# A minibinder against a bacterial protein-tyrosine-phosphatase

Target phosphatase, possibly a single domain: MKQLLDSNLYVGAIEDLSQINKNNWSIVHATQTVHYKIFGWNRTTNKPNKNHPNYIYYEDENILSLNWVDGGAHLYKWTGPDTFIKILNFIDKWITKRKVLVHCDKGYSRSPSICLLYLAKRREVISKESFLSAKEDFVKIYPNYNPGGIGKYIRNNWNSIY

Starting binder: QIALLEETYKYGTEAQKLYRASPDKDSDEAEEIISVVSAGVEIAESVMAEGKELGKTDAQLDAAIANLDPEEKDFIEKGLPLAKAYIAREKAKQ

Here is the predicted structure of the unmutated complex.
């Protein structure tokens, strides 16, 4: 995992979960992989019910877990600007109190996109003028960033996500 | 239907690799293609990994594929031909 700009914000991949103590961290699970494990779901024998109250997300004092596939998270009907605002609100709530890890499976797209948004929109420590200017700043600190389709979604909705 | 998952994973991961190396990876068209391809790869990988971990037979995996949500089926079924077309296009540039 990578500490961003000497802050409490960290970006990572699923492997980084083995390196943290739940009692001292808040975590954004930007991945269906973990979300399914939390509820014991799978695609073969215990498929999630779309009416489950946590089908879309789960939040407590320690985690925000999102039902997000790699590459395609923005293609779900329930992913919209309010989804990202909720994620940024969770980070704001905890980052002054403890370290916050934002991770997905591989750390290329979903988790760095959230961190880019947070640093630009909430901390204003990278450019907030456009997604492209924010990305130019962000890749200097996280050069492995690959925006993907979720990055394009954020670009197209830049002014709607606060 | 298992072959569909295996081909989705194979061609989808190759397409993702070419996309990451492409000089035009910020194009709207490429982003749309790779978004669908990537969703298909994750779903295919997840089903195959669950089948292996839980000891599922081919028949049980075929049933699981048939019971995927319509959106997930769509990612796999559209993602495979998109991946193949993208690979062919990117290799023609080389």

The target site consists largely of loops. One carries Arg43, Thr44, Lys47 and Lys50, another runs through Asp70 and Gly71 toward Leu75 and Tyr76, and a third leads through Gly148 into a helix bearing Lys152. All structures and binding outcomes here come from computation, not experiment.

Each trial mutates the incumbent, the best binder so far, and only a mutation that improves on it is carried forward.

## Helix 4 and the target's Arg43

Trial 1. Could p.Glu72Lys boost the binder's predicted affinity?

Result: No, predicted binding is far weaker. Binder Glu72 forms a salt bridge with target Arg43, whereas the lysine variant cannot be placed reliably. Putting a positive charge beside arginine plausibly turns attraction into repulsion.

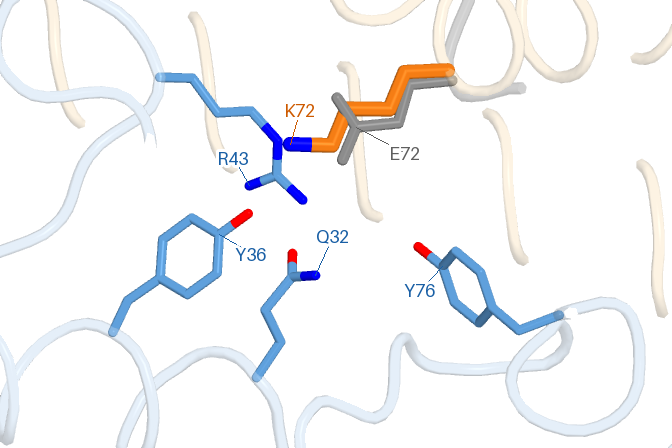
p.Glu72Lys overlaid on the earlier pose, with the old side chain gray, the new one orange, and target Gln32, Tyr36, Arg43 and Tyr76 blue. In every panel, a dashed line is a polar contact in that particular model; the text goes by what most predictions agree on, which may be fewer bonds.

## Helix 2 and its neighbors

Trial 2. Is p.Ala39Val tolerated without loss of modelled affinity?

Result: Yes, modelled affinity is about unchanged. Ala39, in binder helix 2, makes a backbone-to-backbone hydrogen bond with target Asp70. Valine only grazes target Val69 through Gly72 and Leu75, so its extra carbons apparently add little packing.

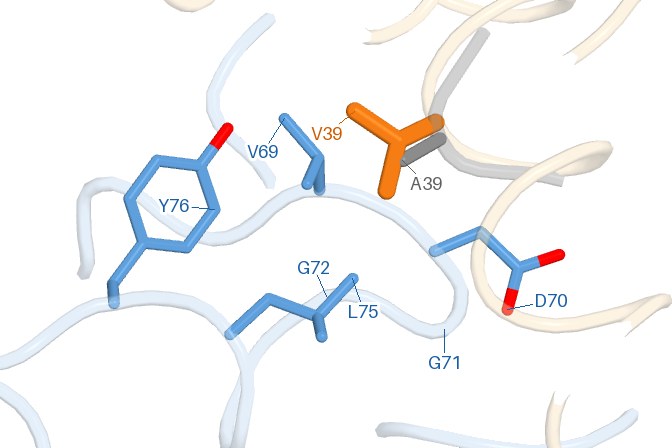
p.Ala39Val with target Val69 through Gly72, Leu75 and Tyr76.

Trial 3. Were the binder to carry p.Tyr19Phe, how would it fare against the incumbent?

Result: Likely on par. Removing the hydroxyl ends this helix 1 residue's faint contact with target Asn146. Elsewhere, binder Val36 and Phe75 settle against target Leu75 and Tyr76, respectively, without net benefit.

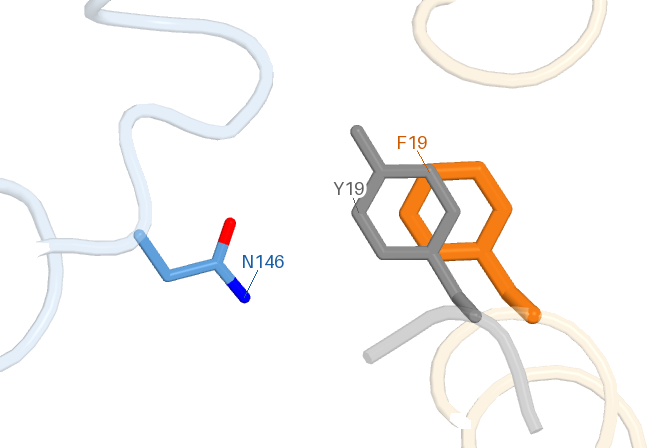
p.Tyr19Phe with target Asn146.

Trial 4. Could p.Glu32Gln strengthen predicted binding?

Result: No, binding is predicted to stay level. Neutral glutamine gives up a helix 2 salt bridge with target Lys152, while binder Lys56 gains contact with target Thr44. The bridge appears dispensable.

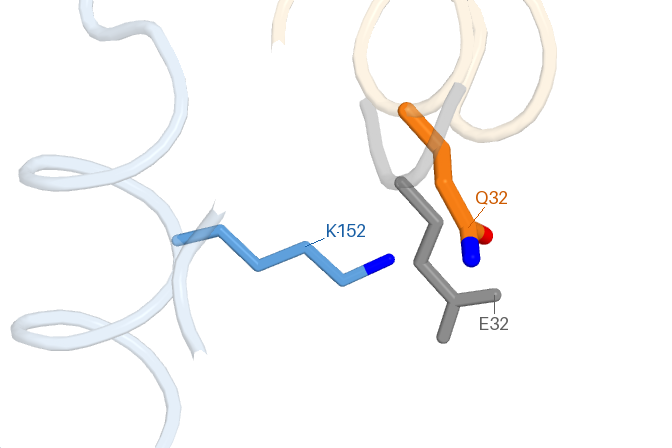
p.Glu32Gln with target Lys152.

Trial 5. Does the binder tolerate p.Val47Tyr without losing computed affinity?

Result: Yes, computed affinity holds steady. Both side chains rest against target Arg43 from helix 2. Tyrosine adds a hydrogen bond to target Lys47, which also pairs with binder Glu72. The contacts do not explain why these additions bring no gain.

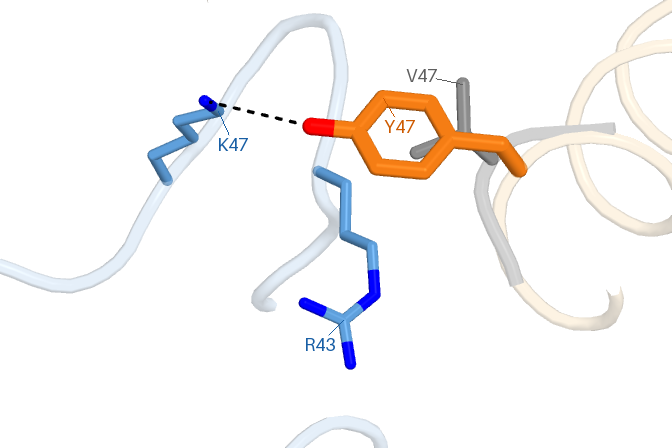
p.Val47Tyr with target Arg43 and Lys47.

Trial 6. How would a binder carrying p.Asp28Gln compare with the incumbent?

Result: Probably about equal. Asp28, in binder helix 2, lies against target Lys152, while glutamine finds no lasting partner. That contact seems to contribute little by itself.

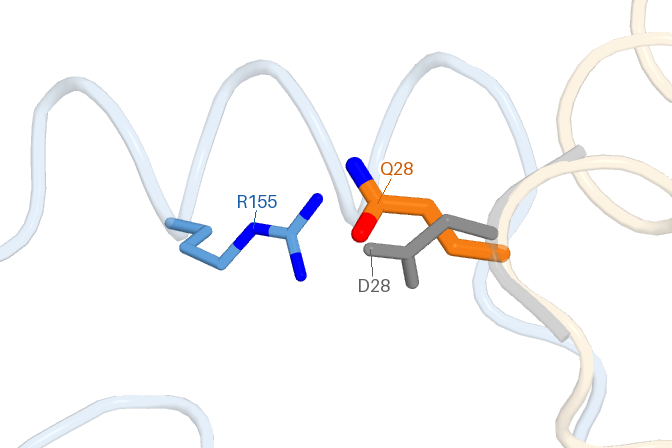
p.Asp28Gln with target Arg155, the old binder overlaid on the new pose.

Trial 7. Could p.Asn67Gln raise the expected affinity?

Result: No, expected affinity stays level. Either residue in binder helix 3 hydrogen-bonds to target Lys47 through its own backbone, which may be why side-chain length makes little difference.

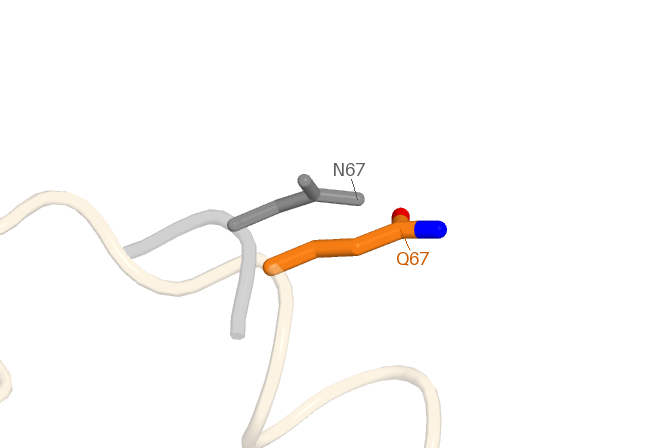
p.Asn67Gln, with no target residue near enough to draw.

Trial 8. Is p.Tyr19His tolerated without loss of predicted affinity?

Result: Yes, predicted affinity is essentially unchanged. Like phenylalanine, histidine loses the glancing contact with target Asn146. Together, the two variants suggest that binder position 19 is peripheral.

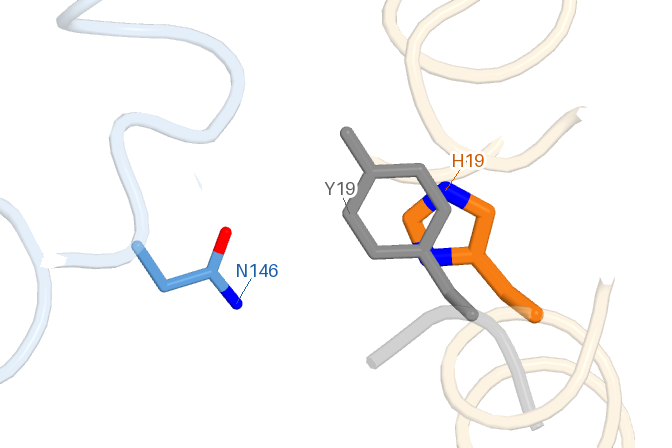
p.Tyr19His with target Asn146.

## The face toward the target's Gly148, Gly149 and Lys152

Trial 9. Were the binder to carry p.Ser35Leu, how would it fare?

Result: Likely worse than the incumbent. Ser35, in binder helix 2, hydrogen-bonds to the backbone of target Gly149. The leucine variant has no dependable placement, so its contacts are unknown. Leucine lacks the hydroxyl and may be too bulky this close to the target's main chain.

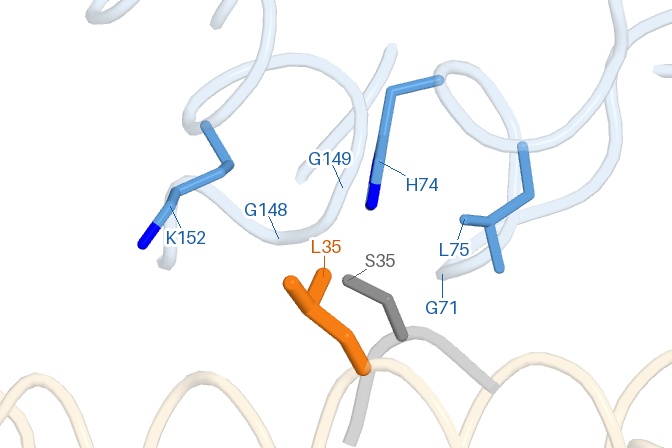
p.Ser35Leu with target Gly71, His74, Leu75, Gly148, Gly149 and Lys152.

Trial 10. Could p.Glu31Ile boost modelled binding?

Result: Yes, modelled binding improves, and this variant becomes the incumbent. Glu31, in binder helix 2, rests on target Gly148. Isoleucine keeps that contact and also reaches target Lys152. A nonpolar side chain plausibly suits the glycine surface and lysine's hydrocarbon stem better than a carboxylate, which is costly to strip of water. Binder Glu42 also gains a salt bridge with target Arg43.

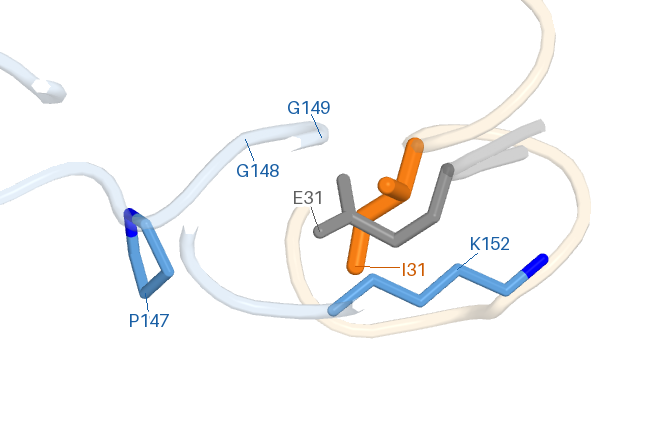
p.Glu31Ile with target Pro147, Gly148, Gly149 and Lys152.

Trial 11. Can the incumbent accept p.Ser35Tyr and keep its predicted affinity?

Result: No, predicted affinity falls. Binder Ser35 now hydrogen-bonds to the backbones of target Gly71 and Gly149, whereas tyrosine merely leans on Gly71. Binder Glu42 also loses its bridge to target Arg43. Since tyrosine has a hydroxyl too, this result and leucine's suggest that small size matters here.

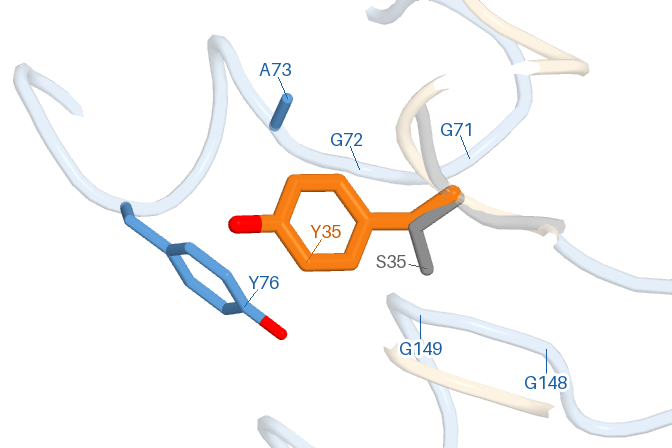
p.Ser35Tyr with target Gly71, Gly72, Ala73, Tyr76, Gly148 and Gly149.

Trial 12. With p.Glu32Asn, how would the binder compare with the incumbent?

Result: Likely on par. In this incumbent, Glu32 only brushes target Lys152, and asparagine hydrogen-bonds to it. Target Arg43 gains packing from binder Leu68 but loses its bridge with binder Glu42. These shifts may offset one another, or each may matter little.

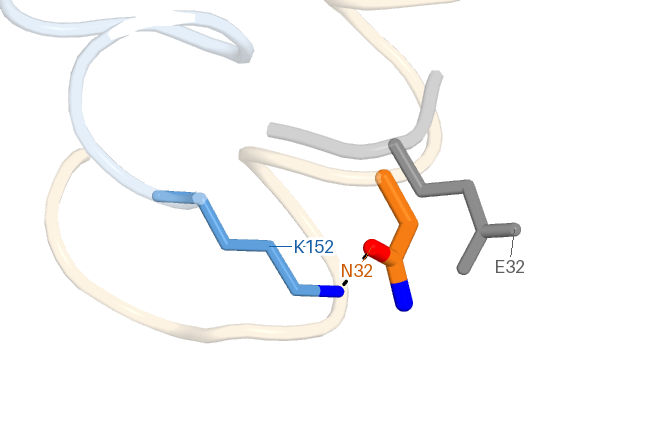
p.Glu32Asn with target Lys152.

## The flanking loop and helices

Trial 13. Could p.Lys56Met increase computed affinity?

Result: Yes, computed affinity rises, and the mutation joins p.Glu31Ile in the incumbent. Both versions of this binder loop residue sit against target Thr44, but methionine may cover threonine's methyl group without bringing a positive charge toward a basic loop. Other shifts could contribute: binder Leu68 and Glu72 gain packing against target Arg43, while binder Ser38 loses it with target Asp70.

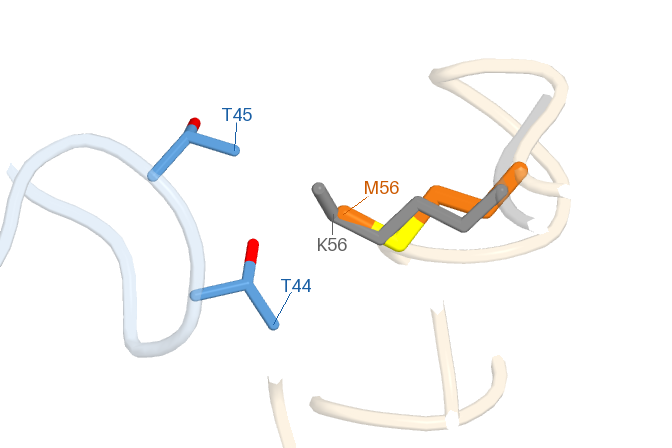
p.Lys56Met with target Thr44 and Thr45.

Trial 14. Is p.Glu71Arg tolerated without loss of modelled affinity?

Result: Yes, and modelled affinity even improves, so the mutation is kept. Glu71, in binder helix 4, forms a salt bridge with target Lys50 and contacts target Tyr76. Arginine stays against Tyr76 but trades the bridge for a hydrogen bond to the backbone of target Leu75. Its long side chain can donate to a carbonyl, as glutamate cannot, which may outweigh the lost ion pair.

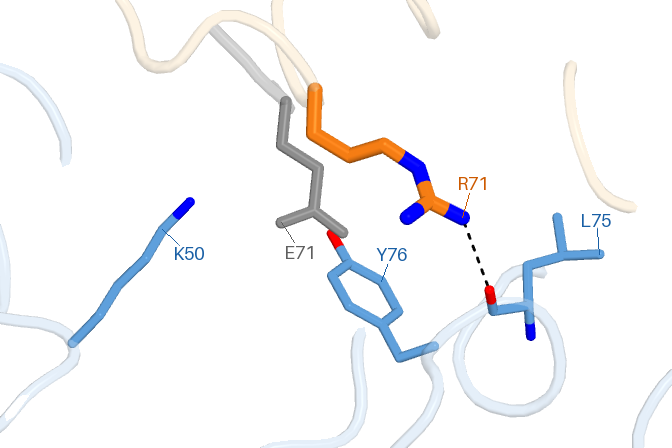
p.Glu71Arg with target Lys50, Leu75 and Tyr76.

Trial 15. Were the binder to carry p.Gln16Asn, how would it fare?

Result: Likely level with the incumbent, which stays in place. Gln16, in binder helix 1, skims target Asp70 and Lys106, and the shorter asparagine makes no persistent contact. Binder Ser46 gains packing against target Arg43. Neither change appears important.

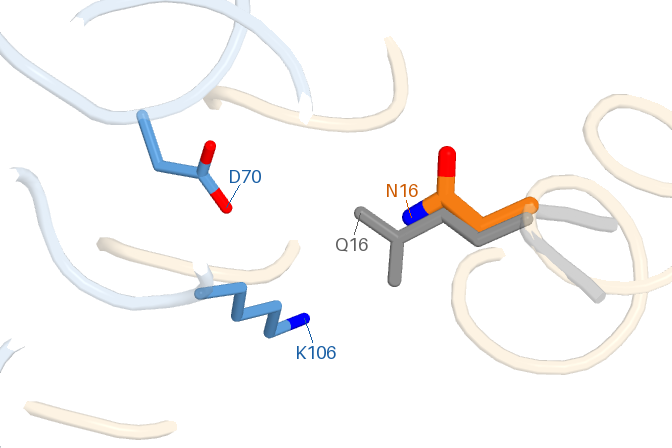
p.Gln16Asn with target Asp70 and Lys106.

## The whole interface

The best design combines p.Glu31Ile, p.Lys56Met and p.Glu71Arg, and is predicted to bind far better than the starting binder.

Its sequence: QIALLEETYKYGTEAQKLYRASPDKDSDEAIEIISVVSAGVEIAESVMAEGKELGMTDAQLDAAIANLDPREKDFIEKGLPLAKAYIAREKAKQ

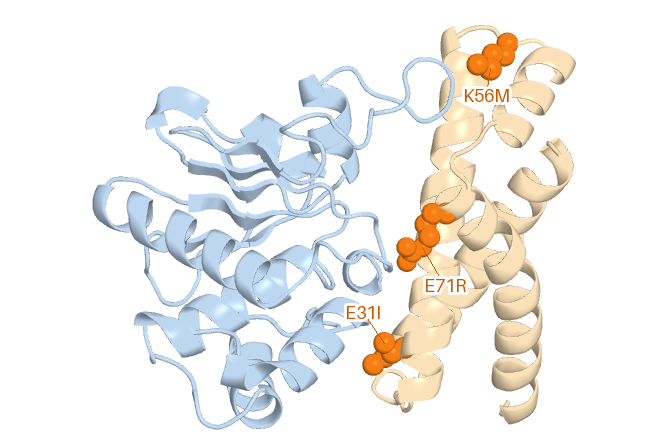
The final complex, with the target pale blue, the binder pale orange, and side chains that differ from the start as orange spheres.

The predictions favor an acid at binder position 72, facing target Arg43, and a small hydrogen-bonding residue at 35, where serine engages target Gly71 and His74 in the final model. They also favor nonpolar isoleucine at 31 against target Gly148 and Lys152, methionine at 56 against target Thr44, and a long donor, arginine, at 71 to reach the backbone of target Leu75. Binder Glu42, Ile43, Ser46 and Glu50 also contact target Arg43, though no trial tests them.

The substitutions tried at binder positions 16, 19, 28, 32, 39, 47 and 67 make little difference, even when they add contacts. What the predictions disfavor is a positive charge at 72 or a bulky side chain at 35.